# Design review: a helical minibinder for a PTS EIIB domain

The target is a PTS EIIB type-1 domain-containing protein from Coriobacteriia. Its site is mostly helical, with an alanine-rich, nonpolar surface bordered by polar and charged side chains.

Target sequence: MASIFERITEAFKSDDSEVVKEAVKAAATAGNILQAVGGKENVESVANCATRLRLTLKDTSKVDYAGCMAAGAIGIVKPEDEANGVHVVLGSDKVQNVTDAFKELL

Starting binder, 63 residues: SLKELIKEIKEMISILISMIEEVNKDKKLSKKTKKIIRTILNTIIAFLVPILLKLKKLLKKNQ

Backbone model:
């Protein structure tokens, strides 16, 4: 039987080191944002648009804005038409990978 | 199996997240020590998540 390591290695065989590095960076960004928004218990929903990670939080006062910026956020938006909405601006290059990773943390 | 491996990695991630939550609640640790521990735990998680996503894609292709 092929070892677990051989199966994982084969899954990444077509990826170069820069693709793997970017995937790890996106997962690290997701984890840091999760901590900055008060942890998985504070997150009610996760989606994204072209440039933003769109969160609904139980308690928006728990958001550590400095922590989000340190994680790589370009900006933080609290939309006036979403009482508990918090949008983390990440840019089109990163947002999908970060969102995908963020969902796996919940 | 592939499904079992996915389940085990998800459980490891869940445990690591729970450890971060315990660190955040700890009243005895300094702010600096908490940051170091969270960085280590988040780094481990950051390596596991891409593996999980790749395995999930592989499972979907094999259905």
């Amino acid at each position: 039987m092929a070892s677990i390591f051989e199966r994982i290695t084969e899954a990444f065989k077509s990826d170069d080191s820069e693709v793997v590095k970017e995937a790890v960076k996106a997962a690290a960004t997701a984890g840091n944002i999760l901590q900055a928004v008060g942890g998985k218990e504070n997150v009610e929903s996760v989606a994204n648009c072209a440039t933003r990670l769109r969160l609904t939080l139980k308690d928006t006062s728990k958001v550590d804005y400095a922590g989000c910026m340190a994680a790589g956020a370009i900006g933080i938006v609290k939309p006036e038409d979403e009482a508990n909405g918090v949008h983390v601006v990440l840019g089109s290059d990163k947002v999908q990978n970060v969102t995908d990773a963020f969902k796996e943390l919940l | 199996s592939l499904k079992e491996l996915i389940k085990e990695i998800k459980e490891m991630i869940s445990i690591l997240i729970s450890m971060i939550e315990e660190v955040n609640k700890d009243k005895k640790l300094s702010k600096k020590t908490k940051k170091i521990i969270r960085t280590i735990l988040n780094t481990i998680i950051a390596f596991l998540v891409p593996i999980l996503l790749k395995l999930k894609k592989l499972l979907k292709k094999n259905q």

All structures and outcomes here are computed predictions, and none has been tested experimentally. Each round makes replacements in the binder that is the running best, and they carry forward only if the variant outperforms it.

## Round 1: A46L/L53D

A46L/L53D is strongly disfavored by the calculation. In the starting binder's second helix, Ala46 rests on target Ala27 and Ala28, and Leu53 lies against target Asp100 and Glu104. The variant has no reliable placement. Leucine may crowd the alanines, and aspartate may repel the acidic pair, but their effects cannot be separated.

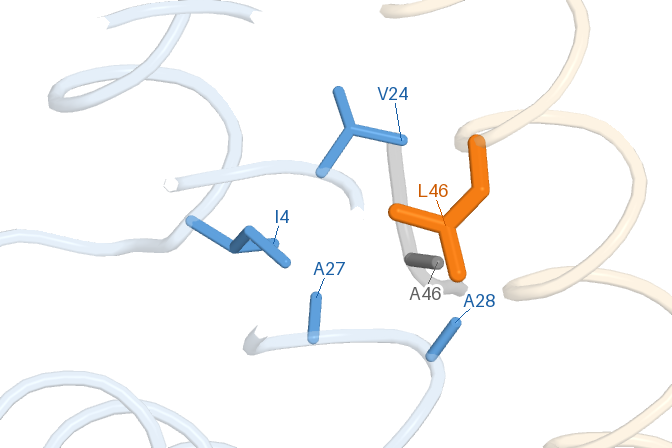
A46L near target Ile4, Val24, Ala27 and Ala28, with the old side chain gray, the new one orange and target residues blue. In every panel, a dashed line is a polar contact in that particular model; the text follows the consensus of the predictions, so the two can differ.

## Round 2: E21Y/N42Y

E21Y/N42Y underperforms in silico by a wide margin. Binder Glu21 sits near the like charge of target Glu41, while binder Asn42 hydrogen-bonds to target Gln35. With both tyrosines, the binding mode becomes uncertain. Any relief of repulsion is perhaps outweighed by their bulk or the loss of the asparagine's bond.

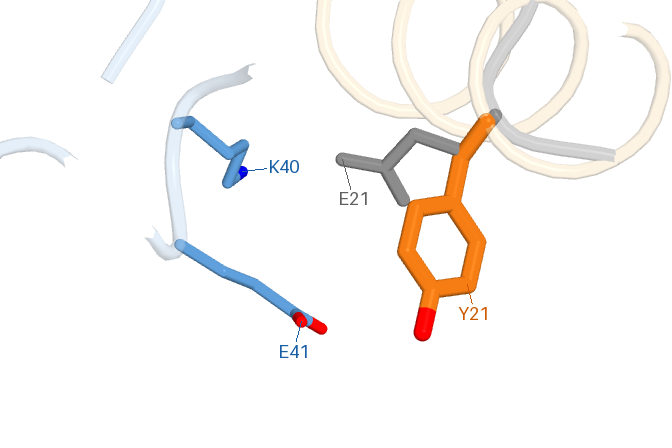
E21Y overlaid on the earlier design's pose, beside target Lys40 and Glu41.

## Round 3: S1N/I20K

S1N/I20K is predicted to destabilize the complex severely. Binder Ser1 and Ile20 only graze target Arg7 and Gln35, respectively, yet the variant cannot be placed with confidence. Such light contacts do not explain the result.

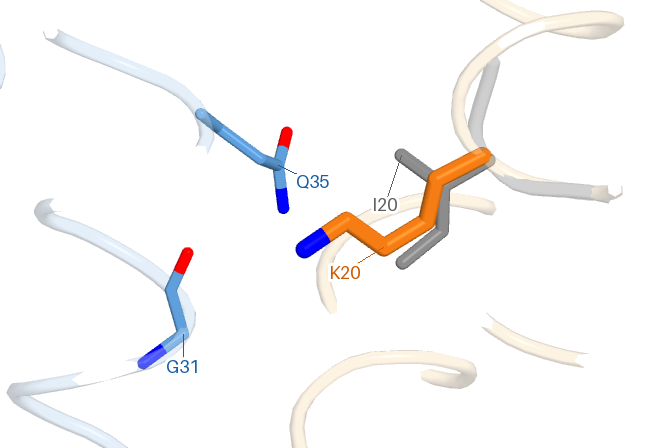
I20K superimposed on the earlier pose, with target Gly31 and Gln35.

## Round 4: L2V/R38D/N42S

With L2V/R38D/N42S, the modelled interface deteriorates sharply. Beforehand, binder Leu2 brushes target Arg7, and target Gln35 receives both packing from binder Arg38 and a hydrogen bond from binder Asn42. No dependable arrangement emerges afterward, possibly because the shorter aspartate and serine cannot reach that glutamine.

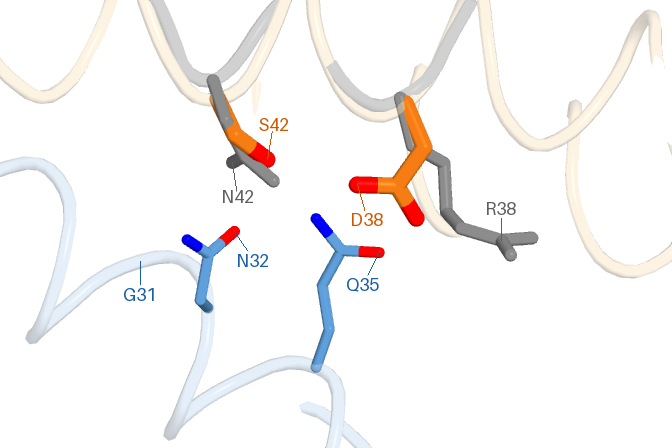
N42S and R38D mapped onto the earlier pose, near target Gly31, Asn32 and Gln35.

## Round 5: I13L/I45T/I51V

The I13L/I45T/I51V variant is predicted to bind more weakly. Binder position 13 keeps a faint contact with target Glu104 but leaves Leu105. Like the isoleucines they replace, binder Thr45 skims target Leu105 and binder Val51 sits on target Ile8 and Phe12.

Elsewhere, binder Val49 gains contact with target Glu104 and Leu105, while binder Pro50 loses target Ala27 and binder Leu53 loses target Asp100. Reduced nonpolar bulk may shift how the helix sits.

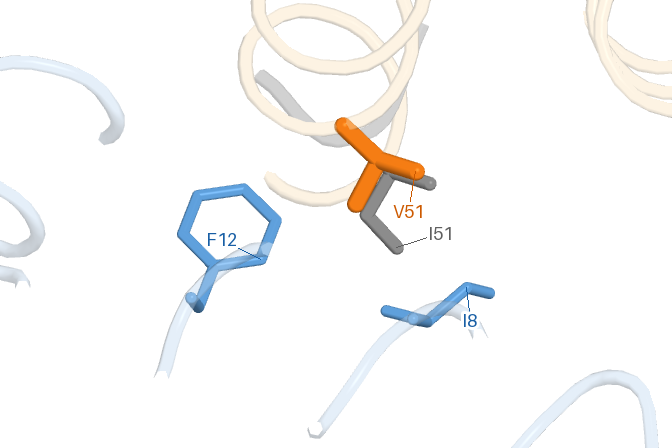
I51V against target Ile8 and Phe12.

## Round 6: K56N

The calculation strongly disfavors K56N. Binder Lys56 lies along target Glu104 and forms a salt bridge with it, and this replacement alone leaves the complex poorly defined. A short, neutral asparagine probably lacks both the reach and the charge for that pairing.

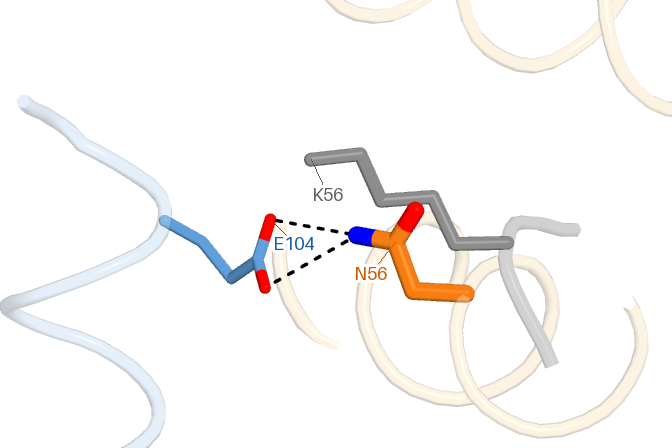
K56N beside target Glu104.

## Round 7: K54M

K54M is predicted to bind far more weakly. Binder Lys54 rests against target Ala11 and Phe12 and makes a salt bridge to target Asp15. Methionine could supply similar nonpolar packing, yet the variant finds no convincing position, which suggests that the charge matters.

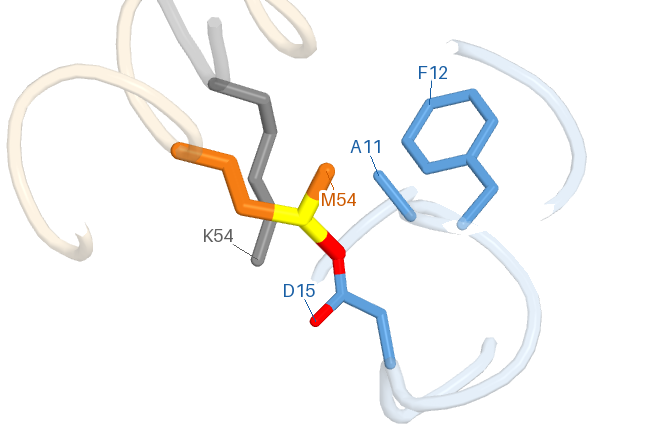
K54M with target Ala11, Phe12 and Asp15.

## Round 8: R38K/P50H/K54L

R38K/P50H/K54L greatly underperforms the running best in silico. Binder Arg38 originally meets target Gln35, binder Pro50 covers target Ala23, Val24 and Ala27, and binder Lys54 pairs with target Asp15. The new contacts cannot be assigned reliably. Losing the charge at position 54 could be enough, as round 7 suggests, though histidine may also fit the nonpolar patch poorly.

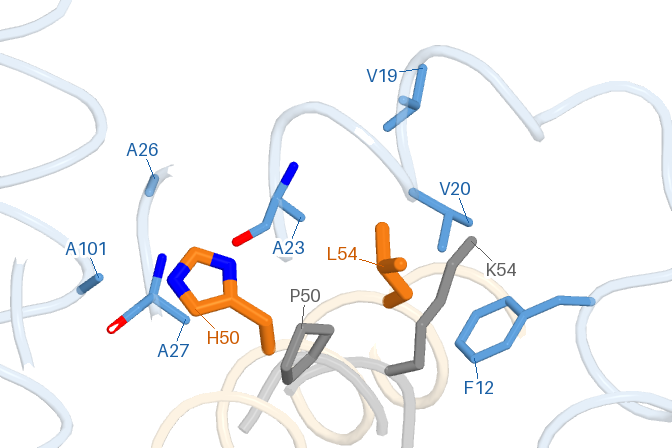
P50H and K54L among target Phe12, Val19, Val20, Ala23, Ala26, Ala27 and Ala101.

## Round 9: N42H/V49F/L52R

The modelled interface deteriorates severely with N42H/V49F/L52R. The replacements affect the bond from binder Asn42 to target Gln35, the fit of binder Val49 against target Ala27 and Ala101, and the packing of binder Leu52 against target Glu104. No trustworthy complex results. Phenylalanine may be too large for the space by the alanines, although its effect is not isolated.

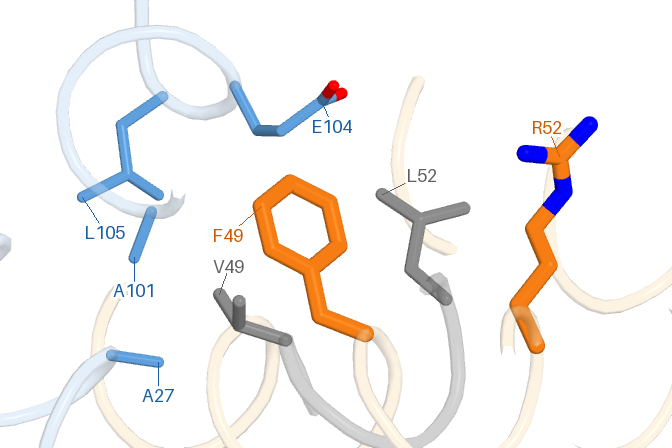
V49F and L52R near target Ala27, Ala101, Glu104 and Leu105.

## Round 10: S14T/E21R

S14T/E21R is heavily disfavored by the calculation. Binder Ser14 lightly touches target Lys40, and binder Glu21 is close to target Glu41; the variant's placement is unresolved. Arginine would seem to complement the target glutamate, but it may also repel the adjacent lysine. The contacts do not settle the cause.

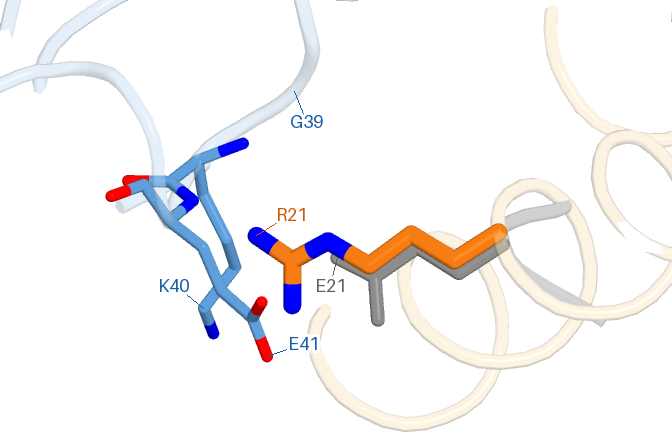
E21R laid over the earlier pose, with target Gly39, Lys40 and Glu41.

## Round 11: P50V

P50V is predicted to stabilize the complex and becomes the running best. Binder Pro50 contacts target Ala23, Val24 and Ala27, whereas valine exchanges Ala27 for Phe12. Binder Leu58 also gains packing against target Glu10. Valine plausibly suits this nonpolar patch while restoring the backbone hydrogen bond that proline denies a helix.

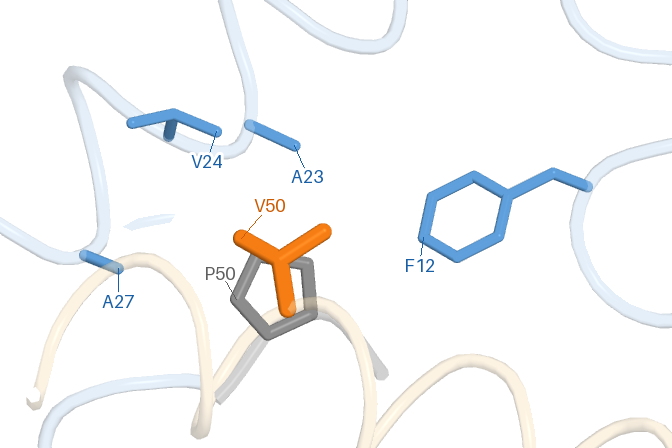
P50V among target Phe12, Ala23, Val24 and Ala27.

## Round 12: L53F

L53F underperforms in silico. In the running best, binder Leu53 leans on target Glu104, and phenylalanine extends that contact to target Asp100 and Ala101. The broader contact does not help, perhaps because a rigid aromatic ring fits poorly between acidic side chains.

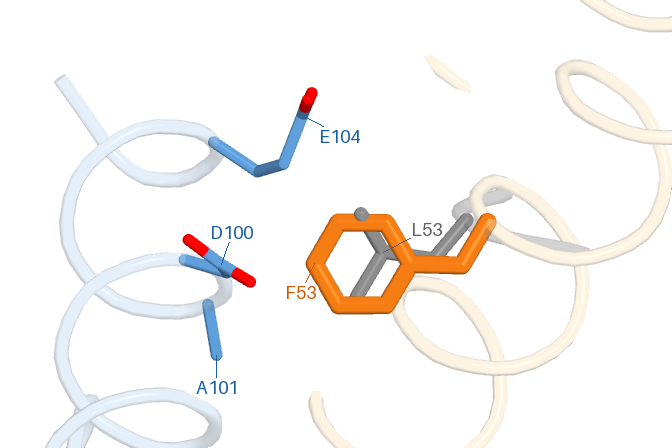
L53F against target Asp100, Ala101 and Glu104.

## Round 13: S18D/I20T

The calculation favors S18D/I20T, and both replacements carry forward. Binder Ser18 has no consistent target partner, whereas Asp18 forms a salt bridge with target Lys40. Binder Thr20 lies against target Gln35, as Ile20 does by this stage. The new charge pair is the likelier explanation, but neither replacement is tested alone.

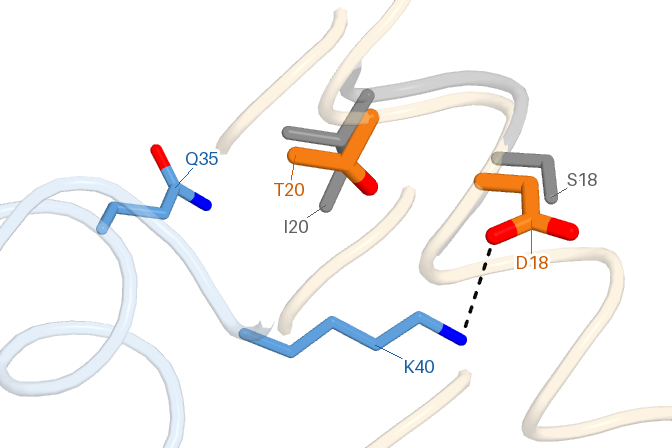
I20T and S18D with target Gln35 and Lys40.

## Round 14: N42Q/V50P/L58M

N42Q/V50P/L58M is predicted to bind much more weakly. Binder Asn42 now hydrogen-bonds to target Asn32, while the longer glutamine only grazes target Asn32 and Gln35. Restoring binder Pro50 keeps target Val24 and regains Ala27, but gives up Phe12 and Ala23. Binder Met58 retains leucine's contact with target Ala11 and loses Glu10. Round 11 suggests that the proline accounts for part of the decline.

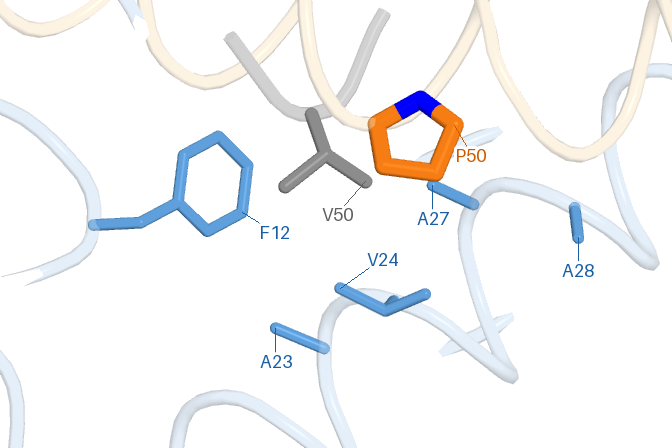
V50P near target Phe12, Ala23, Val24, Ala27 and Ala28.

## Round 15: L5D/F47I

L5D/F47I outperforms the running best in silico and takes its place. Binder Leu5 lies against target Ile4 and Arg7; aspartate keeps the former contact and forms a salt bridge with the latter. Binder Ile47 touches target Val24 more lightly than Phe47 does, and binder Leu55 gains contact with target Ile8. The benefit may come from charge pairing, a resettled second helix, or both.

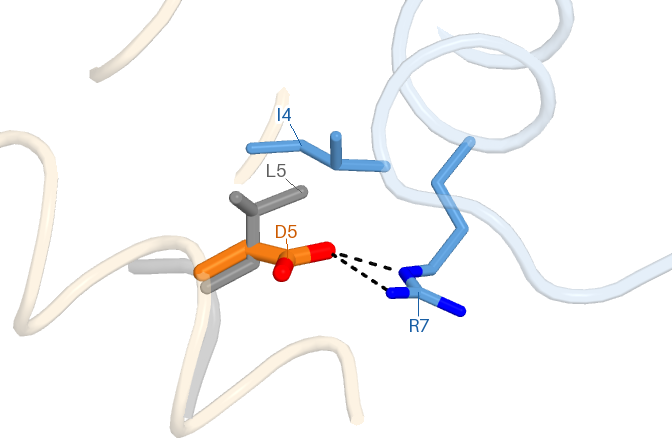
L5D beside target Ile4 and Arg7.

## Round 16: S14D/I17V/N24R

With S14D/I17V/N24R, the modelled interface improves, and the replacements are kept. Binder Asp14 turns serine's marginal contact with target Lys40 into a salt bridge. Binder Val17 stays against that lysine but loses isoleucine's contact with target Leu105. Where binder Asn24 brushes target Gln35, arginine reaches target Gly38, resting on it and hydrogen-bonding to its backbone.

Hydrogen bonds also appear from binder Lys10 to the target Glu104 backbone and from binder Arg38 to target Gln35, against which binder Thr20 no longer packs. Together, the polar gains appear to outweigh the lost packing.

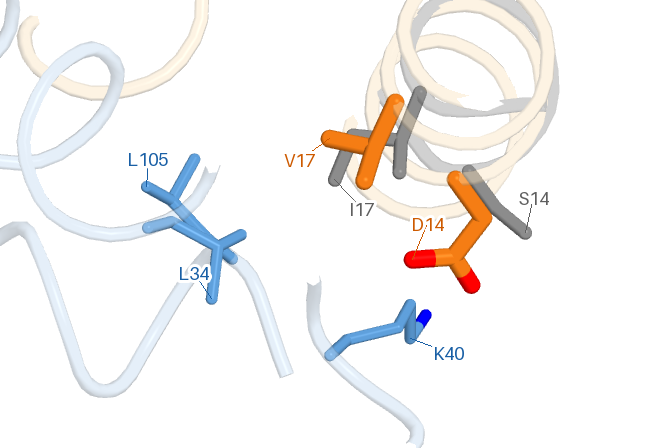
I17V and S14D with target Leu34, Lys40 and Leu105.

## Round 17: L2M/V50E/K54Q

L2M/V50E/K54Q is predicted to destabilize the complex greatly. Binder Leu2 contacts target Arg7, binder Val50 occupies the patch around target Phe12, and binder Lys54 pairs with target Asp15. The variant has no well-defined binding mode. Placing glutamate on a nonpolar surface and removing the lysine's charge are both plausible causes.

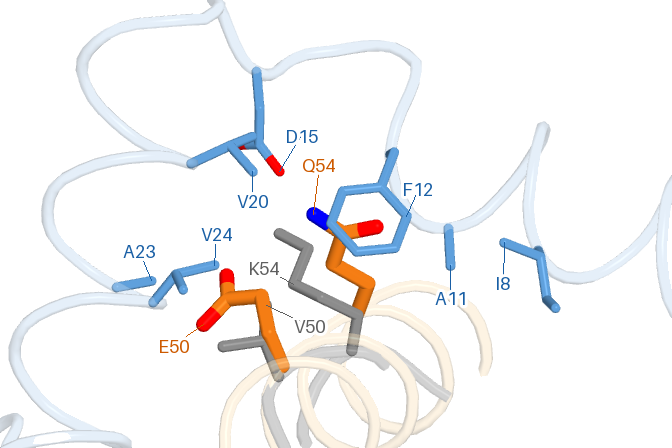
V50E and K54Q overlaid on the earlier pose, with target Ile8, Ala11, Phe12, Asp15, Val20, Ala23 and Val24.

## The overall best design

The round 16 design is the overall best, carrying L5D/S14D/I17V/S18D/I20T/N24R/F47I/P50V. It far outperforms the starting binder in silico, and its interface is predicted with confidence.

Final sequence: SLKEDIKEIKEMIDILVDMTEEVRKDKKLSKKTKKIIRTILNTIIAILVVILLKLKKLLKKNQ

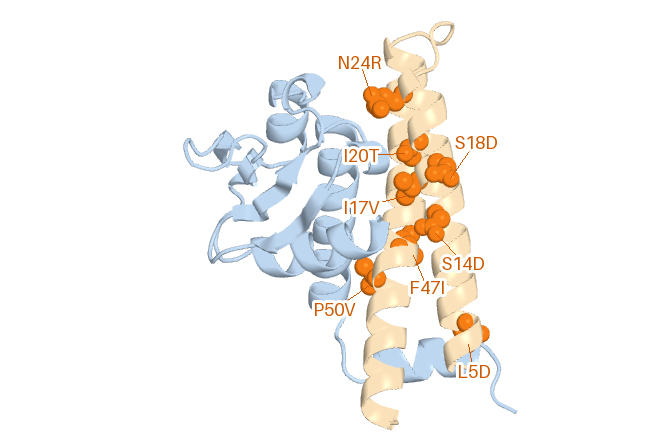
The whole final complex, with the target pale blue, the binder pale orange and side chains that differ from the start as orange spheres.

## What this target wants from a binder

The predictions favor a nonpolar face on the binder's second helix. Compact Ala46, Val49 and Val50 meet the target's alanine-rich surface, while binder Ile51 covers target Ile8 and Phe12. Single replacements support valine over proline at binder position 50, leucine over phenylalanine at 53, and lysines at 54 and 56, opposite target Asp15 and Glu104.

Around this core, the predictions favor complementary polar groups, though the evidence comes from combined replacements. Binder Asp5 faces target Arg7, binder Arg24 reaches the target Gly38 backbone, and binder Arg38 and Asn42 bond to target Gln35 and Asn32. Aspartates at binder positions 14 and 18 each pair with target Lys40 when introduced, although only Asp14 does so in the final model.

The calculation argues against neutralizing binder Lys54 or Lys56. More tentatively, it argues against bulky residues at binder positions 46 and 49, acids at 50 and 53, and any replacement of Asn42 tried here.